# Binding an Immunity Protein 63 Domain: Side Chains at the Interface

The target is an immunity protein 63 domain-containing protein from Actinoplanes, and the binder is a small helical protein.

Target sequence: MKGIAGRRLLDRLIEALAGHLPAGVRSVDTRVGTGGGLQIWAVPSTAAPGEEYGFWDVSGGDGDVILSIGQRGVWLPWGFGSWVPMPRRTRVRGAAVAALEAIHEAVREVDERWPAPDAQVAARVEGDDVLVWFESRAAERVPPLVRLPLSVFD

Starting binder sequence: SEKEEKQKIIDKVIEKIKKNPELEDKHLQAIKKVLEKKAKKLSSEQFNIFAKKAARFFLGAIR

The predicted pose of the binder on its target:
Amino acid sequence: MKGIAGRRLLDRLIEALAGHLPAGVRSVDTRVGTGGGLQIWAVPSTAAPGEEYGFWDVSGGDGDVILSIGQRGVWLPWGFGSWVPMPRRTRVRGAAVAALEAIHEAVREVDERWPAPDAQVAARVEGDDVLVWFESRAAERVPPLVRLPLSVFD
Amino acid sequence: SEKEEKQKIIDKVIEKIKKNPELEDKHLQAIKKVLEKKAKKLSSEQFNIFAKKAARFFLGAIR
């Protein structure tokens, strides 16, 4: 199922980042929509108990849905790995970038300075791992690099 | 026109991702077809966002 693999990647990254979220963000949640796309949103620390965030997909399948938080969308080009032939290392590196950028954008809907004003996502394939991280010239502290085994991308 | 603006965005993305040495012409043509399909399906605002993310997908580790 197309959204399940992408959700697994997002959940691994969210788990790795949980201790590094800004104080105004309680959690980053994900859901697979009815069209098989992914939804992602940051839950503010001020959110009422049981307050529902996230919403139904606005486009079909393969993780290319526009995810919205309130009145804004977070677009995930996840489906490129399924729609376009490409080398495996390009596919897994691109998926890692797209996943961390989705988390970046979701958290920035709550705290636009996280993790740094000039933060950019980078990724690299190293042996049987994919490394993905934030780079910043302005900040001394960004979340630590995340190492993911290639099996996450199967 | 809206169609012409979307085509310019597609051309710009393809020119950027050509810098990725892992991509052959067959990959670039397949990516272009996906962008063209999405340009027809999405609004201009949605397509601009999609195209920027597509570029980052292929160039995220390249400085």
């Amino acid at each position: 199922m197309k959204g399940i693999a992408g959700r697994r990647l997002l959940d691994r990254l969210i788990e790795a980042l949980a201790g590094h979220l800004p104080a105004g963000v309680r959690s980053v949640d994900t859901r697979v929509g009815t069209g098989g796309g992914l939804q992602i949103w940051a839950v503010p620390s001020t959110a009422a108990p049981g307050e529902e965030y996230g919403f139904w997909d606005v486009s079909g399948g393969d993780g290319d849905v526009i995810l919205s938080i309130g009145q804004r969308g977070v677009w995930l080009p996840w489906g490129f790995g399924s729609w376009v032939p490409m080398p495996r290392r390009t596919r897994v590196r691109g998926a890692a970038v797209a996943a961390l950028e989705a988390i970046h954008e979701a958290v920035r809907e709550v705290d636009e300075r996280w993790p740094a004003p000039d933060a950019q996502v980078a990724a690299r394939v190293e042996g049987d791992d994919v490394l993905v991280w934030f780079e910043s010239r302005a900040a001394e502290r960004v979340p630590p690099l995340v190492r993911l085994p290639l099996s996450v991308f199967d | 026109s809206e169609k012409e603006e979307k085509q310019k965005i597609i051309d710009k993305v393809i020119e950027k991702i050509k810098k990725n040495p892992e991509l052959e012409d067959k990959h670039l043509q397949a990516i272009k077809k996906v962008l063209e399909k999405k340009a027809k399906k999405l609004s201009s605002e949605q397509f601009n966002i999609f195209a920027k993310k597509a570029a980052r997908f292929f160039l995220g580790a390249i400085r």

Every structure and every effect on binding described here was computed by a prediction model, and nothing was measured in the laboratory.

## Helix 3 against Phe80

The starting design is the first incumbent. The first variant changes the binder's phenylalanine 50 to leucine and alanine 54 to valine, both on helix 3. Phe50 rests against the target's Phe80 and Trp83, and Ala54 also meets Phe80. The pair is expected to leave affinity about unchanged, so the incumbent stays. Leu50 now touches the target's Trp75, while Val54 keeps Phe80. The binder's Phe57 loses its contact with Phe80, but Ile31 gains one. The likely reason for the tie is that nonpolar side chains replace nonpolar side chains.

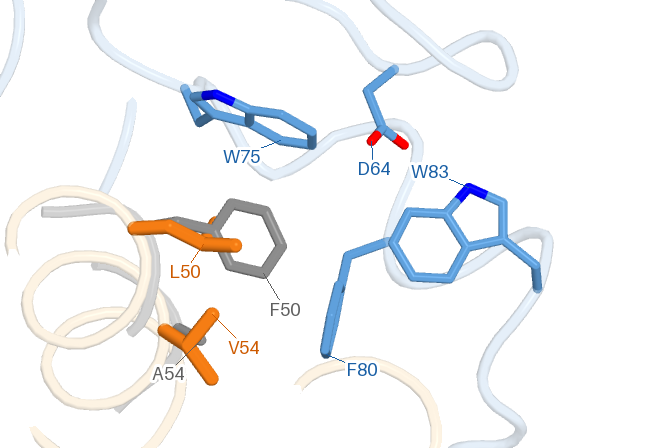
Phenylalanine 50 to leucine and alanine 54 to valine, with old side chains gray, new ones orange, and the target's Asp64, Trp75, Phe80 and Trp83 blue. Dashes in these pictures mark polar contacts in a single prediction; the text follows the consensus of the predictions, so the two can differ.

The next variant again takes alanine 54 to valine, now with leucine 23 to alanine in a loop. Leu23 only grazes the target's Pro87 and Thr90. Together the edits are expected to reduce affinity sharply, and they are dropped. The model no longer places the binder confidently, so no new contacts can be read. Since valine 54 was tolerated in the previous pairing, the loss of leucine's bulk at position 23 is the likelier culprit, though neither edit was tried alone.

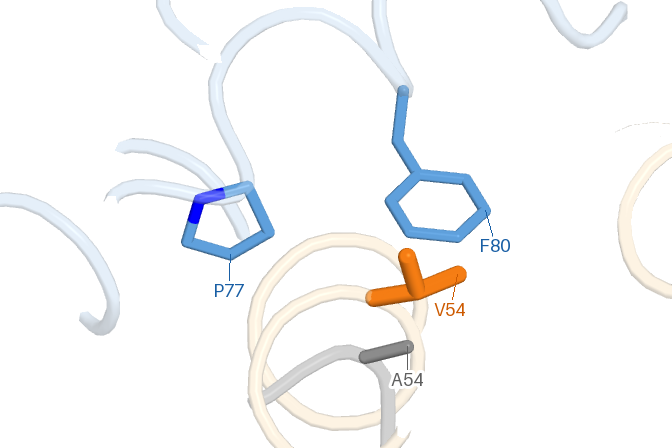
Alanine 54 to valine, laid onto the earlier design's pose, near the target's Pro77 and Phe80.

Further along helix 3, phenylalanine 57 becomes lysine and phenylalanine 58 becomes leucine. Phe57 lies against the target's Phe80, Met86, Arg91 and Gly94; Phe58 covers Phe80, Met86 and Thr90. This variant is expected to reduce affinity by a wide margin, and the incumbent holds. The predicted placement is too uncertain to show replacement contacts. A charged lysine probably suits the largely nonpolar surroundings of position 57 poorly, but the share of each edit is unknown.

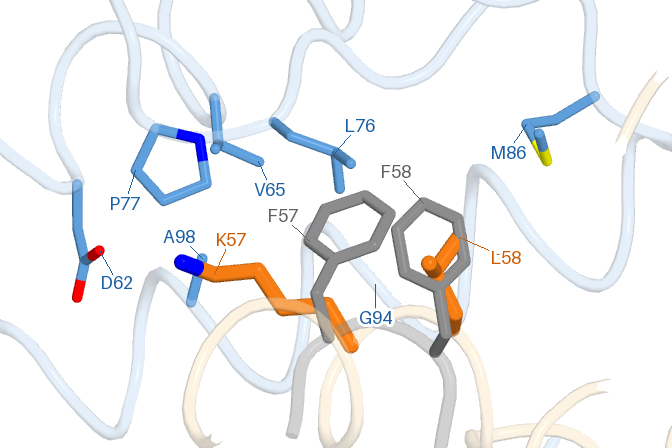
Phenylalanine 57 to lysine and phenylalanine 58 to leucine, near the target's Asp62, Val65, Leu76, Pro77, Met86, Gly94 and Ala98.

## Helix 2 and its neighbors on helix 3

Here histidine 27 on helix 2 changes to leucine, and phenylalanine 50 to glutamine. His27 sits on the target's Met86 and Pro87; Phe50 still faces Phe80 and Trp83. A large drop in affinity is predicted, so neither edit is kept. Without a reliable pose, the contacts cannot explain the drop. Polar glutamine is a plausible problem beside two aromatic residues, where leucine had been tolerated.

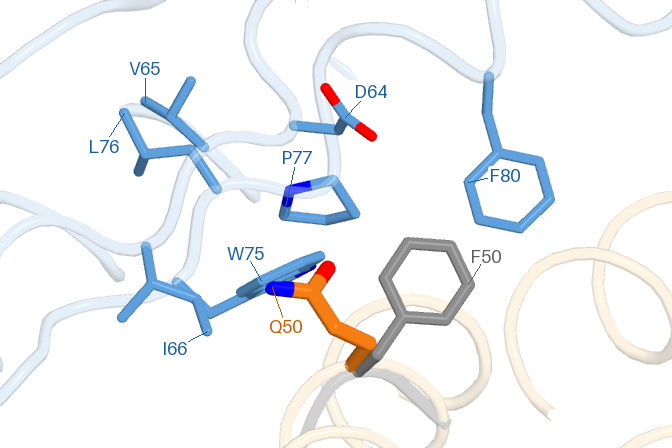
Phenylalanine 50 to glutamine, laid onto the earlier design's pose, near the target's Asp64, Val65, Ile66, Trp75, Leu76, Pro77 and Phe80.

A triple variant follows: isoleucine 49 to serine, phenylalanine 50 to leucine and phenylalanine 57 to tyrosine. Ile49 has no steady contact with the target, while the two phenylalanines hold the contacts already described. The set is expected to reduce affinity, plainly but less severely than the variants with no clear pose before it. The incumbent remains. This pose is uncertain too. Tyrosine keeps the aromatic ring at 57 but adds a polar group, which may fit less well there; serine 49 could also contribute.

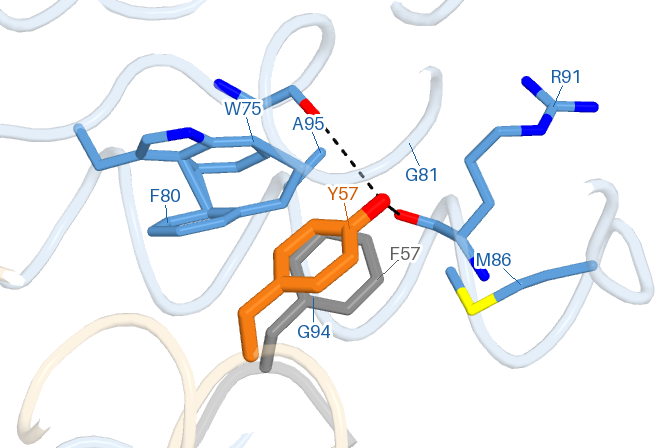
Phenylalanine 57 to tyrosine, near the target's Trp75, Pro77, Phe80, Gly81, Met86, Arg91, Gly94 and Ala95.

## The arginine corner and the charged rim

Glutamate 22, in a loop, becomes serine, and lysine 41 on helix 2 becomes arginine. Glu22 forms salt bridges with the target's Arg89 and Arg93 and a hydrogen bond to Thr90; Lys41 has no steady contact. The modelled affinity falls heavily, and the edits are not carried forward. No dependable new contacts emerge. Serine has no charge to pair with the arginines, which is the likeliest reason.

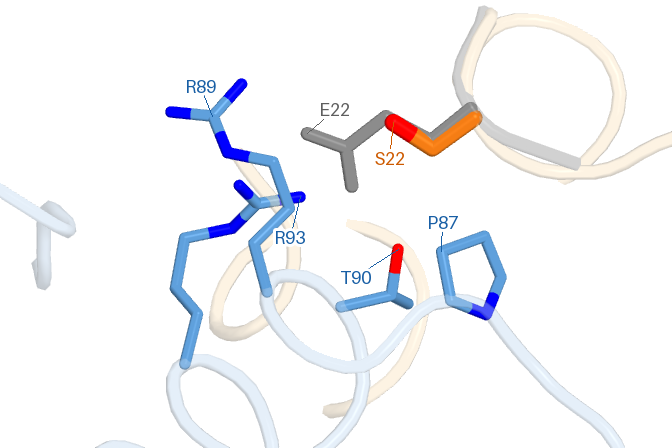
Glutamate 22 to serine, laid onto the earlier design's pose, near the target's Pro87, Arg89, Thr90 and Arg93.

Three edits come next: alanine 30 to lysine, phenylalanine 58 to lysine and arginine 63 to leucine. Ala30 rests on the target's Pro85, Phe58 on Phe80, Met86 and Thr90, and Arg63 forms a salt bridge with Glu135. Affinity is expected to be reduced greatly, leaving the incumbent in place. The model loses confidence in the arrangement. The edits put charge at two nonpolar contacts and remove it from a salt bridge, a likely poor trade, though the damage cannot be divided among them.

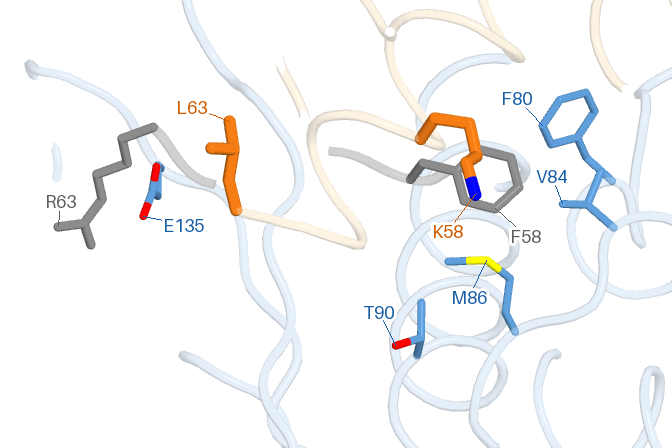
Phenylalanine 58 to lysine and arginine 63 to leucine, near the target's Phe80, Val84, Met86, Thr90 and Glu135.

Another triple changes glutamate 22 to lysine, lysine 38 to histidine and arginine 56 to glutamate. Glu22 makes the arginine contacts above; Lys38 has a salt bridge with the target's Asp64 and touches Trp83; Arg56 pairs with Glu101. The prediction is again a severe loss of affinity, and the incumbent is unchanged. No firm pose survives. Like charges now face each other at positions 22 and 56, so repulsion is a reasonable inference.

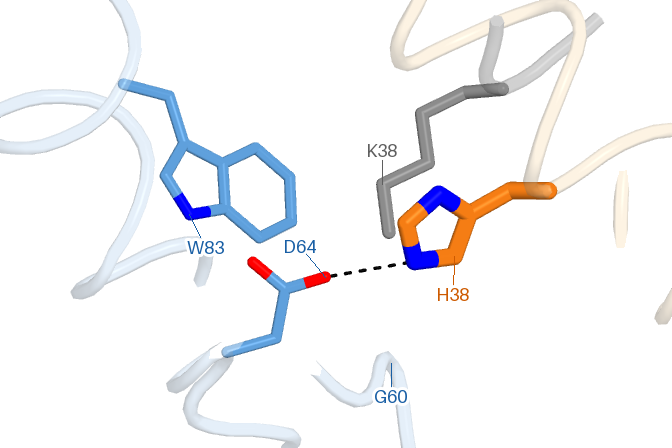
Lysine 38 to histidine, near the target's Gly60, Asp64 and Trp83.

## Ala54 and the C-terminal loop

In this variant leucine 42, a loop residue without steady target contact, becomes glutamate, and alanine 54 becomes leucine. Ala54 sits against Phe80. The combination is expected to reduce affinity sharply and is set aside. There is no trustworthy pose to explain it. Leucine may be too large at position 54, but the new charge at 42 is an equal suspect.

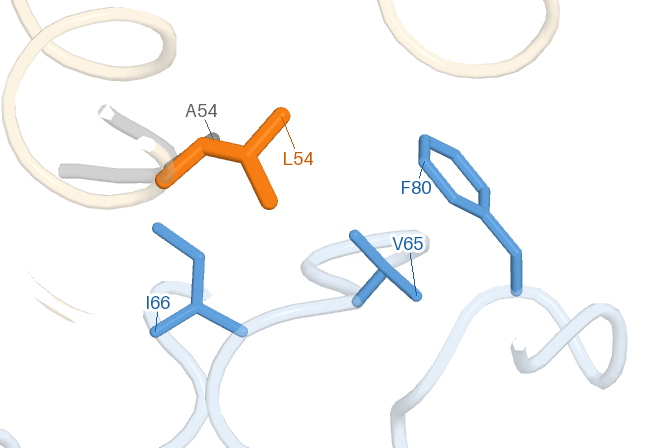
Alanine 54 to leucine, near the target's Val65, Ile66 and Phe80.

Next, lysine 38 changes to glutamine and alanine 61 to glycine. Lys38 holds Asp64 and Trp83, while Ala61 rests on the target's Ala123. The pair is expected to enhance affinity, so both edits join the incumbent. Gln38 has no steady contact, and Gly61 only brushes Val121, Ala122 and Ala123. The contacts do not explain the gain, which comes despite a lost salt bridge.

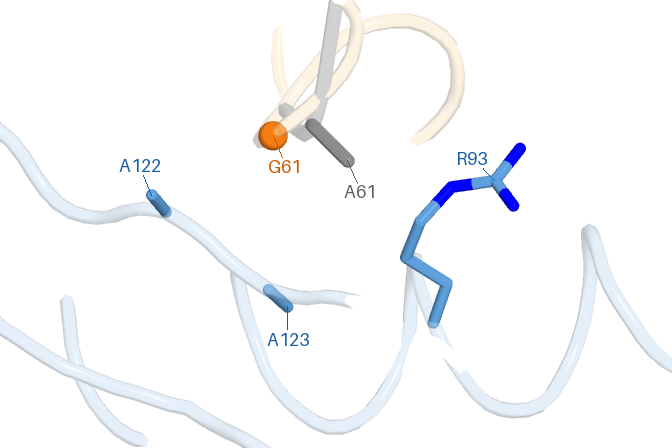
Alanine 61 to glycine, near the target's Arg93, Ala122 and Ala123.

## Positions away from the target, and the loop again

Three residues without steady target contacts change together: glutamine 7 to methionine, glutamate 24 to asparagine and glutamate 45 to lysine. This variant is expected to enhance affinity further and becomes the incumbent. The new side chains do not touch the target either. Elsewhere, Gly60 gains a backbone-to-backbone hydrogen bond with the target's Ala123, while His27 loses Met86 and Ala30 loses Pro85. These mixed changes leave the cause open.

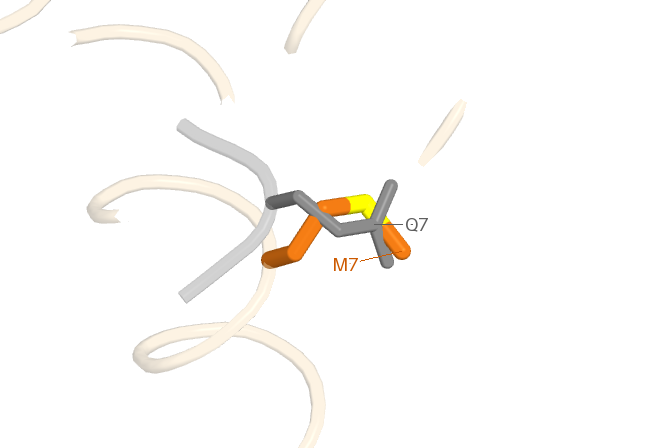
Glutamine 7 to methionine, with no target residue close enough to be drawn.

Now three accepted edits are reversed: asparagine 24 to glutamate, glutamine 38 to lysine and glycine 61 to alanine. In the incumbent, only Gly61 comes near the target, lightly at Val97, Val121 and Ala122. The reversal is expected to reduce affinity greatly, so the incumbent keeps all three earlier edits. Lys38 pairs with Asp62 and touches Trp83, Ala61 rests on Ala122, Glu22 pairs with Arg93, and the side chain of Arg56 hydrogen-bonds to the backbone of Val121. Against that, Asn20 loses its hydrogen bond to Thr90, Lys53 its salt bridge with Glu101, and the backbone of Phe58 its hydrogen bond to Arg93. Those losses may outweigh the gains.

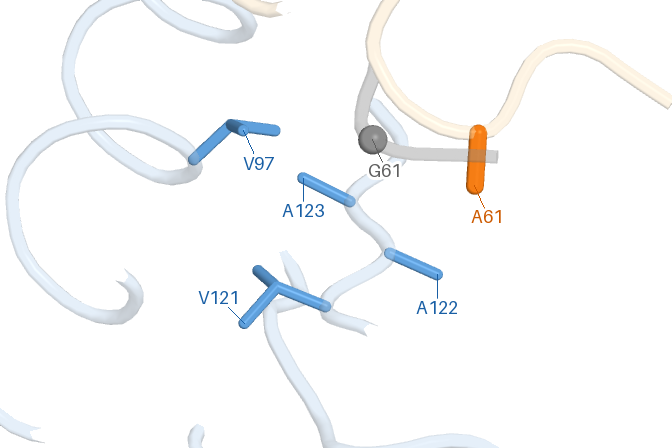
Glycine 61 to alanine, near the target's Val97, Val121, Ala122 and Ala123.

## The aromatic pair and the tail

Histidine 27 becomes phenylalanine, phenylalanine 57 asparagine and phenylalanine 58 histidine. In the incumbent, His27 meets Pro87; Phe57 lies on Pro77, Phe80, Met86 and Gly94; and Phe58 covers Phe80, Met86 and Thr90. A large loss of affinity is predicted, and the edits are rejected. The binding arrangement becomes uncertain. Replacing two nonpolar rings with more polar side chains is the probable weakness, though position 27 changes as well.

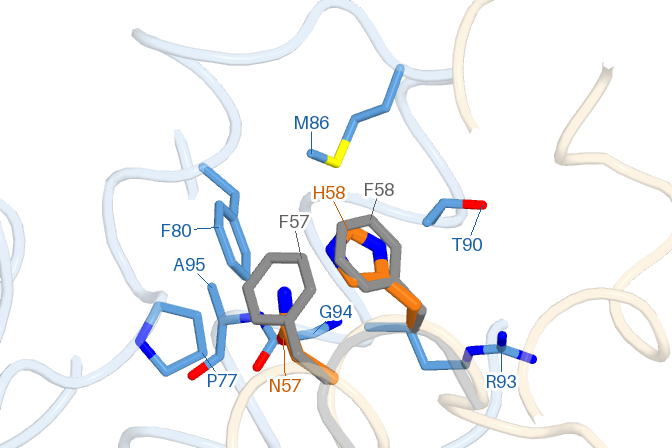
Phenylalanine 57 to asparagine and phenylalanine 58 to histidine, laid onto the earlier design's pose, near the target's Pro77, Phe80, Met86, Thr90, Arg93, Gly94 and Ala95.

Phenylalanine 50 to leucine returns, this time with isoleucine 62 to proline in the tail. Phe50 now touches only Phe80, and Ile62 sits against Ala122 and Glu135. The pair is expected to enhance affinity, and both edits are carried forward. Leu50 merely grazes Val74, while Pro62 rests on Gln120. Fewer contacts at these positions do not account for the improvement.

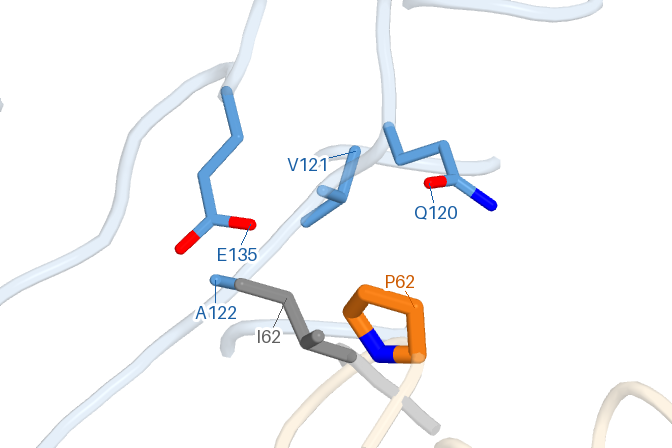
Isoleucine 62 to proline, near the target's Gln120, Val121, Ala122 and Glu135.

## Charge and shape around the rim

Glutamate 22 to aspartate is paired with alanine 30 to lysine. Glu22 touches Pro87 and Arg89, with a salt bridge to Arg89 and a hydrogen bond to Thr90; Ala30 meets Val84. Affinity is expected to be reduced strongly, and the incumbent stands. Its pose cannot be trusted in detail. Aspartate keeps the charge but is shorter, while lysine brings charge beside a nonpolar valine; either could be at fault.

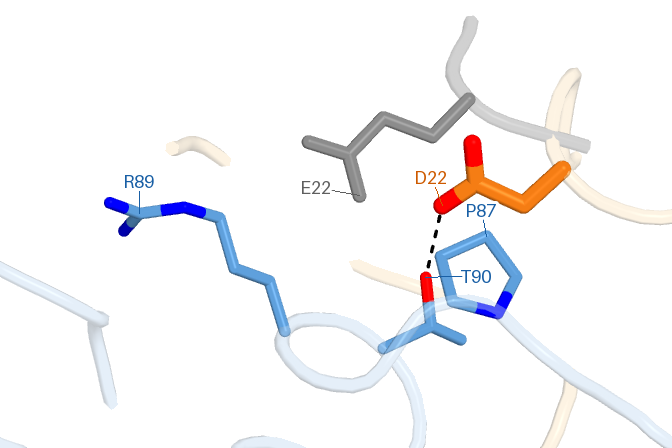
Glutamate 22 to aspartate, near the target's Pro87, Arg89 and Thr90.

Lysine 53 to arginine comes with glycine 61 to proline. Lys53 touches Pro77 and pairs with Glu101 and Glu105; Gly61 lightly meets Val97, Val121 and Ala122. The computed result is a large reduction in affinity, so neither edit stays. Arg53 keeps only Glu105, and Pro61 has no steady contact. Hydrogen bonds from Asn20 to Thr90, from the Phe58 backbone to Arg93 and between the backbones of Gly60 and Ala123 also vanish, although Ala30 gains Pro85. This broad loss of polar contacts plausibly explains the decline.

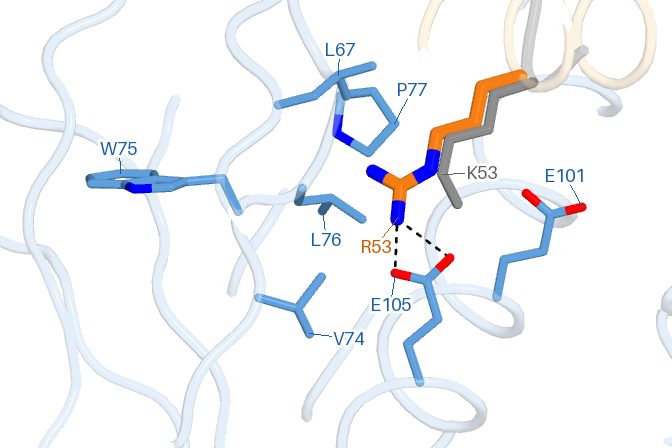
Lysine 53 to arginine, near the target's Leu67, Val74, Trp75, Leu76, Pro77, Glu101 and Glu105.

Leucine 42 to tryptophan is joined by glycine 60 to glutamine. Leu42 has no steady contact, while Gly60 shares its backbone hydrogen bond with Ala123. This variant is expected to reduce affinity severely and is discarded. The pose is unresolved. A bulky side chain at 60 may disturb that close backbone contact, but tryptophan 42 could matter too.

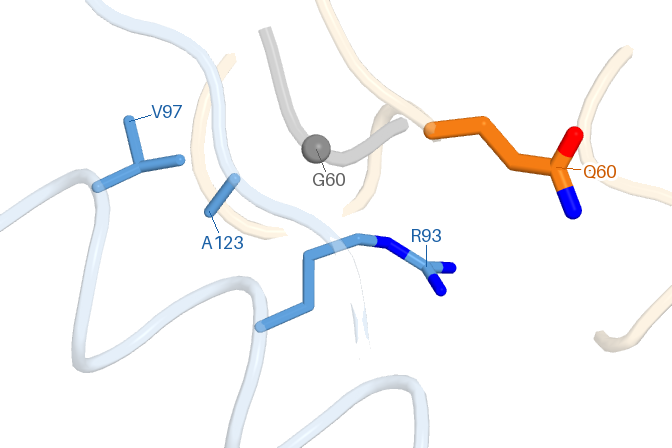
Glycine 60 to glutamine, near the target's Arg93, Val97 and Ala123.

Glutamate 22 and phenylalanine 58 both become valine. Glu22 anchors Arg89 and Thr90, and Phe58 covers Phe80, Met86 and Thr90. Affinity is expected to be reduced by a large margin, and the incumbent is retained. Val22 keeps only Pro87, and Val58 keeps only its backbone hydrogen bond to Arg93. His27 gains Pro85 and Met86, and Ala30 gains Pro85, but Asn20 loses Thr90, Val34 loses Trp83 and Arg63 loses Glu135. Valine supplies neither glutamate's charge nor phenylalanine's ring, a likely reason for the decline.

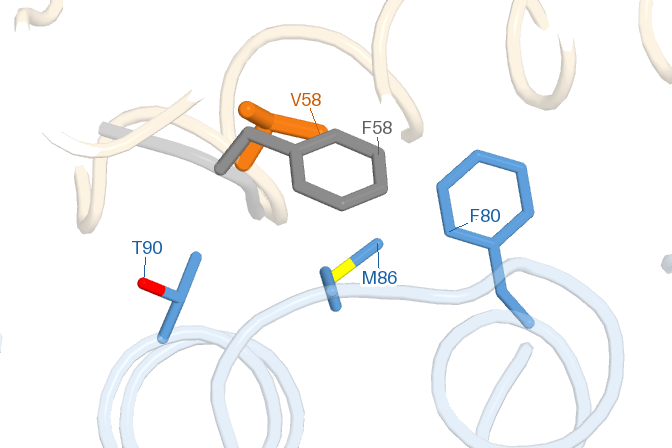
Phenylalanine 58 to valine, near the target's Phe80, Met86 and Thr90.

## The complete interface

The overall best is the incumbent carrying methionine 7, asparagine 24, glutamine 38, lysine 45, leucine 50, glycine 61 and proline 62. Its predicted affinity is far better than that of the starting design.

Final binder sequence: SEKEEKMKIIDKVIEKIKKNPELNDKHLQAIKKVLEKQAKKLSSKQFNILAKKAARFFLGGPR

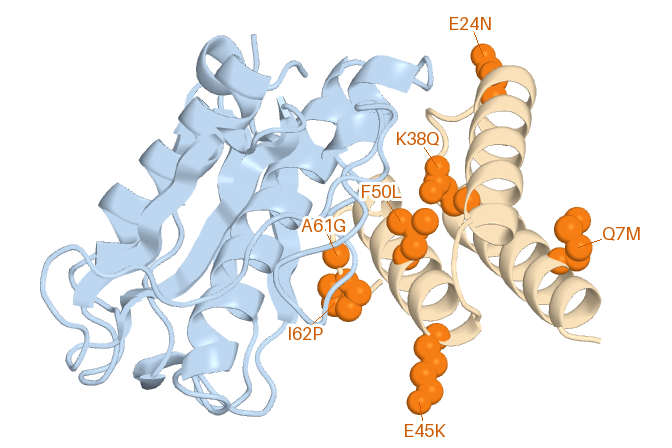
The whole final complex, with the target pale blue, the binder pale orange, and side chains that differ from the start shown as orange spheres.

## What this target wants from a binder

The predictions favor a nonpolar aromatic core on helix 3. Phe57 and Phe58 cover the target's Phe80 and Met86, and every replacement tried at either position was in a variant predicted to be worse. Keep phenylalanine at both; avoid charged or polar substitutes there, and smaller nonpolar ones at 58. Position 50 is more forgiving: leucine appears in a neutral and an improved variant, but glutamine in a poor one. At 54, keep alanine; valine gave mixed results, and leucine came only in a poor pairing.

Around this core, the predictions favor matched charge. Glutamate 22 suits Arg89 and Thr90, and serine, lysine, aspartate and valine all came in much poorer variants. Lysine 53 and arginine 56 suit Glu101, with lysine 53 also reaching Glu105, and arginine 63 suits Glu135. Their replacements always came with other edits, so their individual importance is less certain.

On helix 2, small alanine 30 is favored over lysine beside Val84, and histidine 27 is best left alone, though neither was tested singly. In the tail, favor glycine at 60 and 61 near Ala123 and its neighbors, with proline at 62 but not at 61. Finally, more contacts are not always better: glutamine 38 gives up a salt bridge, yet belongs to an improved pair. Edits that never touch the target can also matter, for reasons the contacts do not reveal.